Student: The target is a bacterial UVR domain-containing protein: MESAIVDLREALRERLAIIHNEDSRRDEVKHIARLRAVSEKIDSLQAALPQPIDPRLKHYLERKSYDKALEYLEANCSGAL

The starting nanobody, numbered sequentially, is: QVQLQESGGGLVQAGGSLRLSCAASGITVSNNLIAWYRQTPGKQRERIAIILDENFADYVDSVKGRFTISRDDAKNTMYLQMNSLIPEDTAVYYCNLIRLSSSSAEQFWGRGTQVTVSS

Backbone model:
């Protein structure tokens, strides 16, 4: 399995954890900064994905449908992605 | 030029409902963070609702269960449905859009709309 795919899945998990962390949401400036930082990481990892990219994953990432991208990777995350 | 324009404010009796709208131009609501704030005189603007993900919106405790933030991507408009209004909800309401980039979190604001809840 490509480490770029594993790193992308972990970054998407990190984003979801930031979104659902109630304490983080209480400091809106810091929360937005964390979301910006993880979004930048996801953009970089997306750009580093080896070609070809599965069309469904590509579609989700291009639309910034990160919840669907994560669901896709969780369902299809074997060493053989 | 980015513009956000609120509408739907006004005077309503306690227990009533209002739906605020915020039409966006020069920017899309679908790929950005969208939020509603309110401000009473002499106090700081308070974020009361935000959409953080397609399936996740967050609210302050004082409005949770009564207010709903939503958007209509086809109309490029965000909404705040306000139910079971109480006099403490009286404030100027502002829509807010945050565009995240690699180096910044750029904020855009509407001009505000007054909501007055009478007892």
């Amino acid at each position: 399995m490509e480490s770029a795919i594993v790193d992308l899945r972990e970054a998407l998990r990190e984003r979801l954890a930031i979104i659902h962390n109630e304490d983080s949401r209480r400091d809106e400036v810091k929360h937005i900064a964390r979301l910006r930082a993880v979004s930048e990481k996801i953009d970089s990892l997306q750009a580093a994905l080896p070609q070809p990219i599965d069309p469904r994953l590509k579609h989700y990432l291009e639309r910034k449908s990160y919840d669907k991208a994560l669901e896709y990777l969780e369902a299809n995350c074997s060493g053989a992605l | 030029q980015v513009q956000l324009q609120e509408s739907g404010g006004g005077l309503v009796q306690a227990g009533g409902s209002l739906r605020l709208s915020c039409a966006a131009s020069g920017i899309t609501v679908s790929n950005n963070l969208i939020a509603w704030y309110r401000q009473t005189p002499g106090k700081q603007r308070e974020r009361i609702a935000i959409i953080l993900d397609e399936n996740f919106a967050d609210y302050v405790d004082s409005v949770k269960g009564r207010f709903t933030i939503s958007r209509d991507d086809a109309k490029n408009t965000m909404y705040l449905q306000m139910n079971s209004l109480i006099p403490e909800d009286t404030a100027v309401y502002y829509c807010n859009l945050i565009r995240l980039s690699s180096s910044s979190a750029e904020q855009f604001w509407g001009r505000g709309t007054q909501v007055t809840v009478s007892s």

Tutor: Every structure and outcome here is a computed prediction, not a measurement.

Student: Does the Asp53→Asn + Phe56→Ser + Ala105→Trp variant hold the target more tightly?

Tutor: Seemingly not; its predicted grip loosens. In the starting binder's CDR2, Asp53 forms a salt bridge with target Arg15, while Phe56 rests against target Ile19, His20 and Arg25. Losing both charge and ring may be costly, but the variant cannot be placed reliably.

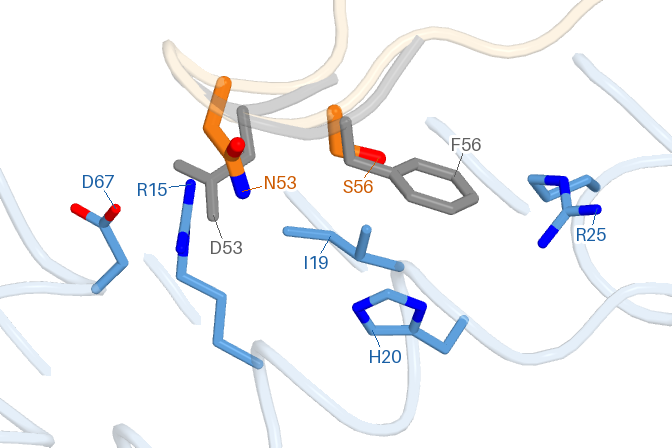
Asp53→Asn + Phe56→Ser overlaid on the starting pose, with old side chains gray, new ones orange, and target residues, including Arg15 and Ile19, blue. Each close-up shows one of several predicted models, with close polar atoms joined by dashes; the text follows the consensus of the predictions, so the two can differ.

Student: What is the expected outcome of Leu33→Phe + Phe56→His + Leu100→Phe?

Tutor: Likely improved, so this becomes the parent sequence. In a shifted pose, the binder's Phe33 in CDR1 presses against target Ile32 and Leu35, which leucine only grazes. Its Phe100 in CDR3 meets target Ile32 and Arg36, while His56 keeps only target Ile19. The larger rings plausibly cover this hydrophobic patch better, though no substitution is isolated.

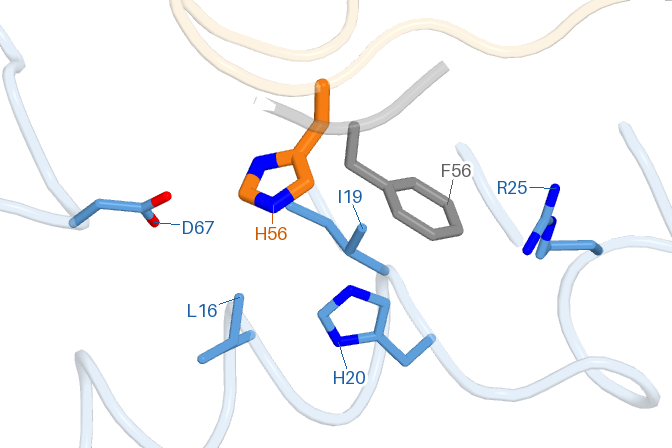
Phe56→His beside target Ile19, His20 and Arg25.

Student: Is Ser30→Arg + Asn31→Leu + Phe33→Trp + Asp53→Asn a help, a hindrance, or neither?

Tutor: A major predicted hindrance, with no dependable pose. Tryptophan may be too bulky against target Ile32 and Leu35, and neutral asparagine cannot keep the salt bridge to target Arg15.

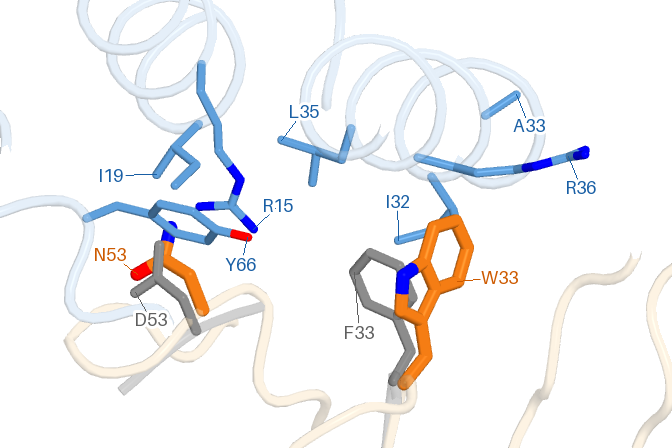
Phe33→Trp + Asp53→Asn overlaid on the parent pose, near target Arg15, Ile32 and Leu35.

Student: Would dropping Phe33→Leu + Asp53→Asn + Phe100→Thr mean missing a better binder?

Tutor: No; predicted binding declines. The nanobody sits differently, with its residue 53 leaving target Arg15 for Glu40 and Asp43. Its Leu33 loses target Leu35, and its Thr100 hydrogen-bonds to target Arg36 but loses Ile32. The new polar contacts apparently cannot replace the rings and charge pair.

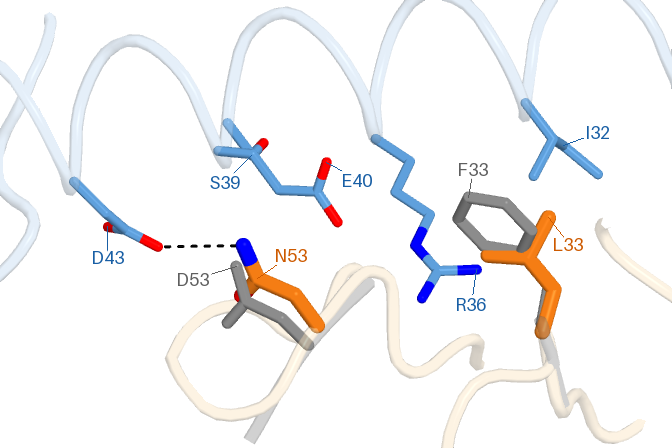
Asp53→Asn + Phe33→Leu near target Ile32, Glu40 and Asp43, with the old binder overlaid on the new pose.

Student: Does Ser30→Tyr + Asn55→Asp + Phe100→Pro + Ser104→Gly tighten the hold?

Tutor: Seemingly not; the modelled grip stays similar, and the parent sequence stands. Binder Tyr30 gains hydrogen bonds to the backbone of target Glu62 and Arg63, and binder Glu54 pairs with that arginine. However, Pro100 gives up target Ile32, and Asp55 puts negative charge beside target Asp67. Gains and losses may cancel.

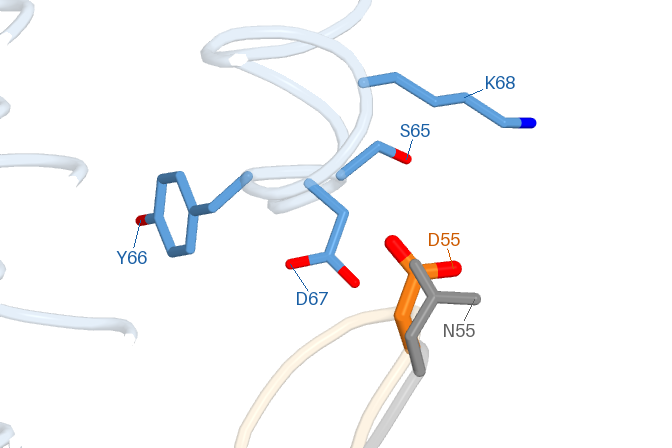
Asn55→Asp beside target Asp67 and Lys68.

Student: What should I expect from Asn31→His + Phe33→Val + Ile50→Leu + Ser101→Gly?

Tutor: Binding is predicted to be badly impaired, and the pose is uncertain. In the parent sequence, Phe33 and Ile50 both lean on target Ile32, so shrinking one and reshaping the other could leave a gap. Glycine may also loosen the CDR3 backbone where it bonds to target Arg36.

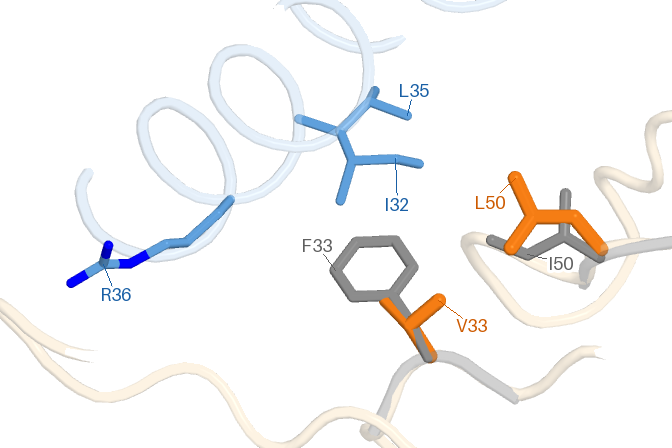
Phe33→Val + Ile50→Leu overlaid on the parent pose, against target Ile32 and Leu35.

Student: What is your verdict on Glu54→Asp + Asn55→Gly + Ser102→Arg?

Tutor: A large hindrance, as computed. Beforehand, binder Glu54 hydrogen-bonds to target Ser65, and binder Asn55 lies against target Asp67. Glycine removes that side chain and could make CDR2 floppier, but without a trustworthy pose the cause stays open.

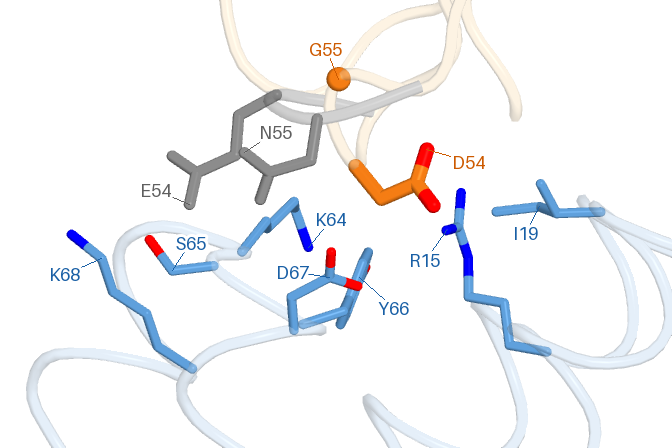
Glu54→Asp + Asn55→Gly overlaid on the parent pose, near target Ser65 and Asp67.

Student: If I skip Leu52→Thr + Asp53→Tyr, do I lose a better binder?

Tutor: No; expected binding falls sharply, and no clear pose emerges. Binder Leu52 normally nestles against target Leu35, with its backbone bonded to target Arg15. Threonine offers less hydrophobic surface and tyrosine removes the neighbouring charge, so either could undermine CDR2.

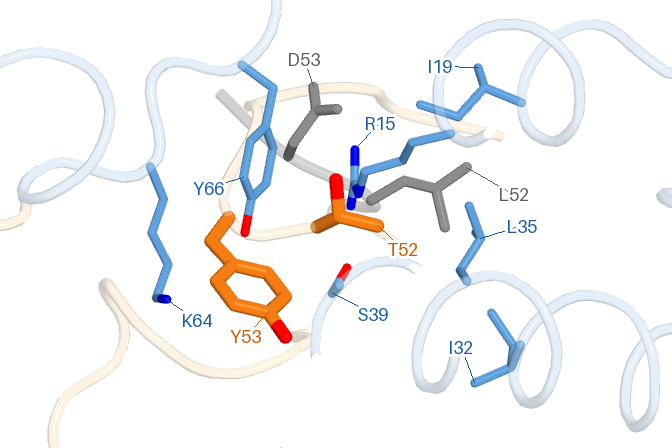
Leu52→Thr + Asp53→Tyr overlaid on the parent pose, near target Arg15 and Leu35.

Student: Does Asn31→Thr + Leu52→Phe + Asp53→Glu + Ser103→Thr grip more firmly?

Tutor: Seemingly not; its predicted grip loosens greatly. Binder position 52 stays hydrophobic and 53 stays acidic, which hints that size also matters near target Leu35 and Arg15. With four substitutions and an unreliable pose, that is tentative.

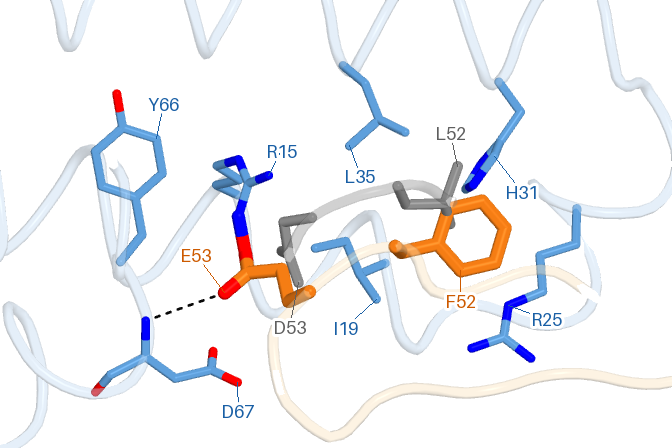
Leu52→Phe + Asp53→Glu with target Arg15, Ile19 and Leu35.

Student: How should Ser104→Gly + Gln107→Tyr compare with the parent sequence?

Tutor: Likely improved, and both are carried forward. In CDR3, Gly104 loses a faint contact with target Arg36, Tyr107 newly brushes target Val29, and Phe100 gains target Ala33. The loop may settle better, but such small differences do not fully explain the gain.

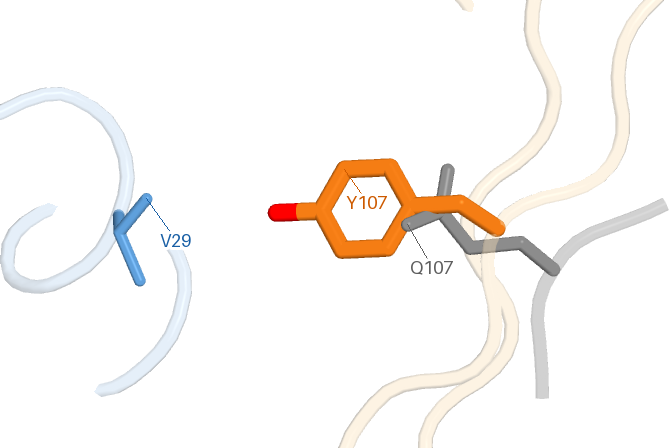
Gln107→Tyr near target Val29.

Student: Does Leu52→Gln + Asn55→Asp + Phe100→Tyr help, hinder, or do neither?

Tutor: It is predicted to hinder severely, leaving no credible pose. Glutamine brings polarity toward target Leu35, aspartate may repel target Asp67, and tyrosine adds a hydroxyl to the ring facing target Ile32 and Ala33. Asp55 also appears in the earlier neutral variant, so the other two look more suspect.

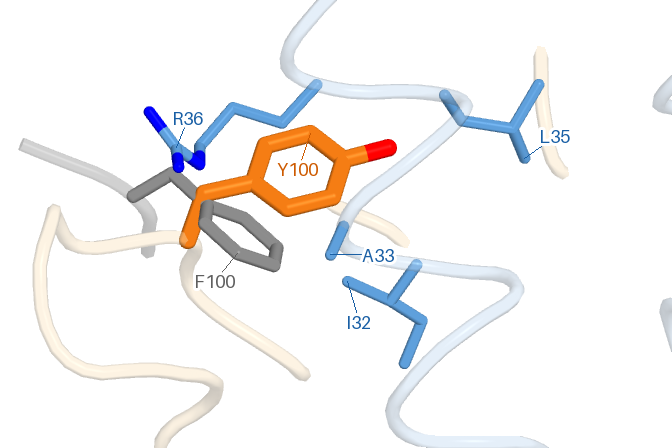
Phe100→Tyr with target Ile32, Ala33 and Arg36.

Student: Would leaving out Asn31→Gly + Glu54→Asp + Ala105→Thr cost me a better binder?

Tutor: Yes; it is predicted to bind better and becomes the parent sequence. The pose shifts, and binder Asp54 leaves target Ser65 to meet Tyr66 and form a salt bridge with Arg15. Binder Asp53 now pairs with both target Arg15 and Lys64, and binder His56 hydrogen-bonds to target Asp67. Gly31 and Thr105 only skim the target, so the charge network is a plausible explanation. Yet Glu54→Asp also occurs in an earlier, much poorer variant, so context seems to matter.

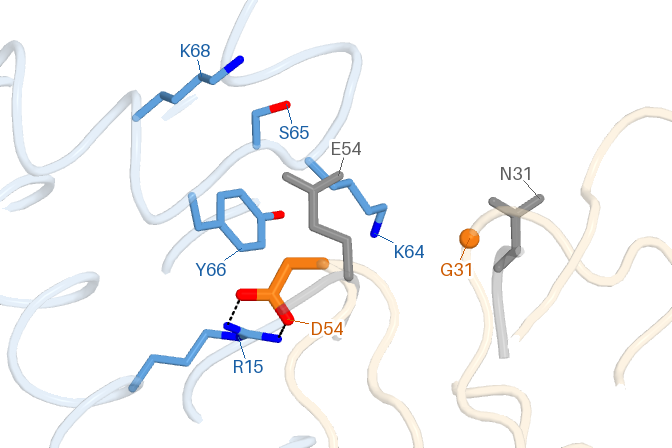
Glu54→Asp + Asn31→Gly near target Arg15, Lys64 and Tyr66.

Student: Does Gly31→Arg + Phe33→Leu + Leu52→Val + Asp53→Ser hold on more tightly?

Tutor: Seemingly not; the computed grip is far looser. Binder Val52 keeps target Ile19 and Leu35, but Ser53 trades its salt bridges for a hydrogen bond to target Asp67. The binder's Asp54 loses its bridge too, and its Leu33 scarcely reaches target Ile32 and Leu35. Both charge pairing and hydrophobic cover appear to suffer.

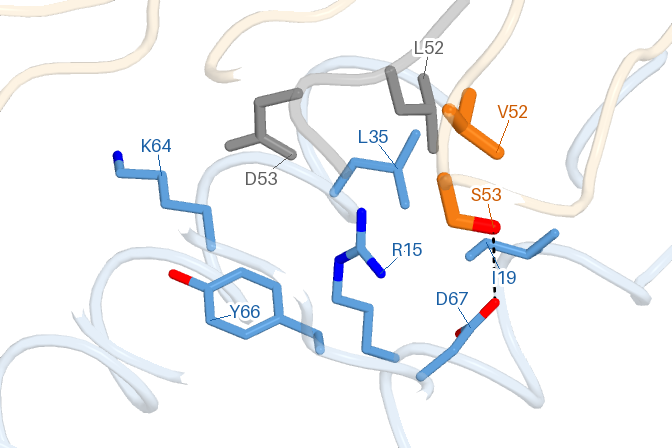
Leu52→Val + Asp53→Ser among target Arg15, Ile19, Lys64 and Asp67.

Student: What is the forecast for Asp54→Tyr + Phe100→Glu + Ser103→Asp + Thr105→Tyr?

Tutor: Likely much impaired, with no settled placement. Tyrosine cannot keep the salt bridge to target Arg15. Glutamate might seem suited to target Arg36, but it replaces a ring that also covers target Ile32 and Leu35, where burying a charge is probably costly.

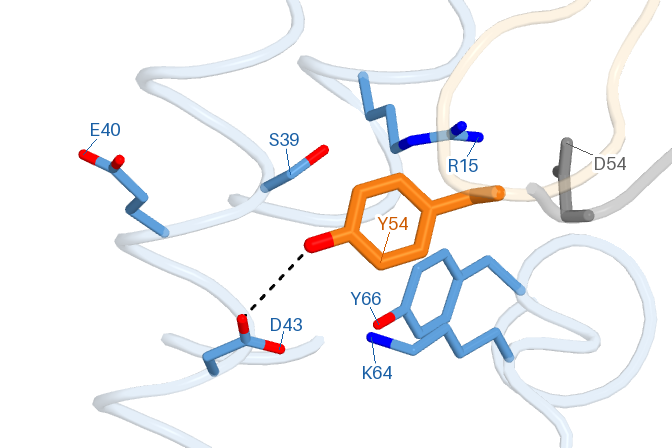
Asp54→Tyr with target Arg15, Lys64 and Tyr66.

Student: And your verdict on Asp53→Phe + Phe100→Asp + Ser102→Asp + Gly104→Glu?

Tutor: A strong predicted hindrance. It removes the acid pairing with target Arg15 and Lys64, along with the CDR3 ring on the hydrophobic patch. Extra acids near target Arg36 apparently do not compensate, though the new contacts cannot be read with confidence.

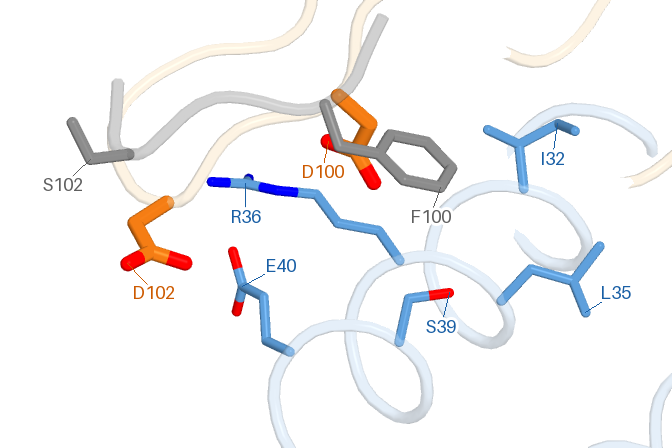
Phe100→Asp + Ser102→Asp overlaid on the parent pose, near target Ile32, Leu35 and Arg36.

Student: Would dropping Ser30→Arg + Ala57→Ile + Ser101→Thr + Ser102→Arg mean missing a better binder?

Tutor: Yes, keep it; predicted binding improves. Binder Thr101 retains a backbone hydrogen bond to target Arg36, and binder Arg102 and Gly104 add their own, perhaps reflecting a better loop shape. Ile57 makes no lasting contact, and Arg30 sits near the like charge of target Arg63. Both new arginines also appear in poorer variants, so neither earns credit alone.

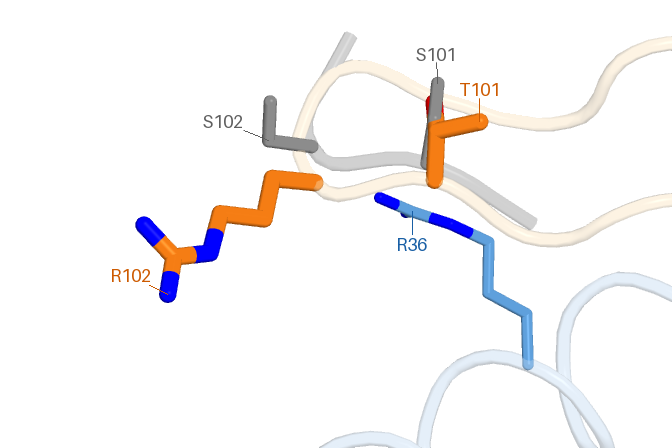
Ser101→Thr + Ser102→Arg around target Arg36.

Student: Which design is best overall?

Tutor: That last variant, predicted to bind far better than the start, with moderate confidence in its interface: QVQLQESGGGLVQAGGSLRLSCAASGITVRGNFIAWYRQTPGKQRERIAIILDDNHIDYVDSVKGRFTISRDDAKNTMYLQMNSLIPEDTAVYYCNLIRFTRSGTEYFWGRGTQVTVSS

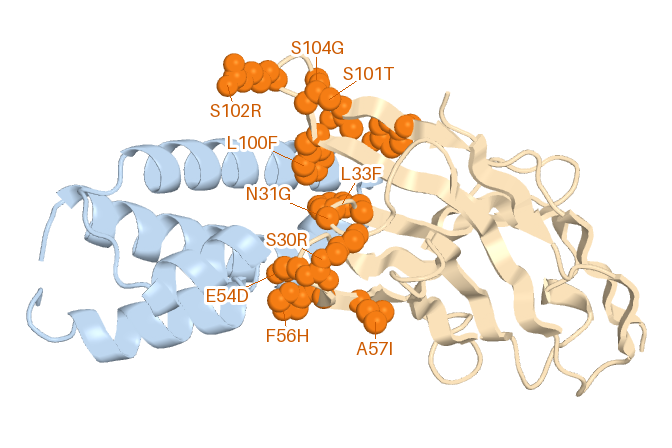
The final complex, with the target pale blue, the binder pale orange, and side chains that differ from the start as orange spheres.

Student: What does this target want from a binder?

Tutor: The predictions favor hydrophobic cover over target Ile19, Ile32 and Leu35, supplied by binder Phe33, Leu52, Ile98 and Phe100. They favor short acids at binder positions 53 and 54, facing target Arg15 and Lys64, and a CDR3 backbone that hydrogen-bonds to target Arg36. Around these, binder His56 bonds to target Asp67, binder Asp58 pairs with target Arg25, and framework Tyr37 and Arg47 hold target Glu28.

They argue against replacing the binder's Phe33, Leu52 or Asp53, or putting an acid at position 100, since every such variant fares worse. The substitutions always come in groups, however, so each preference remains an inference.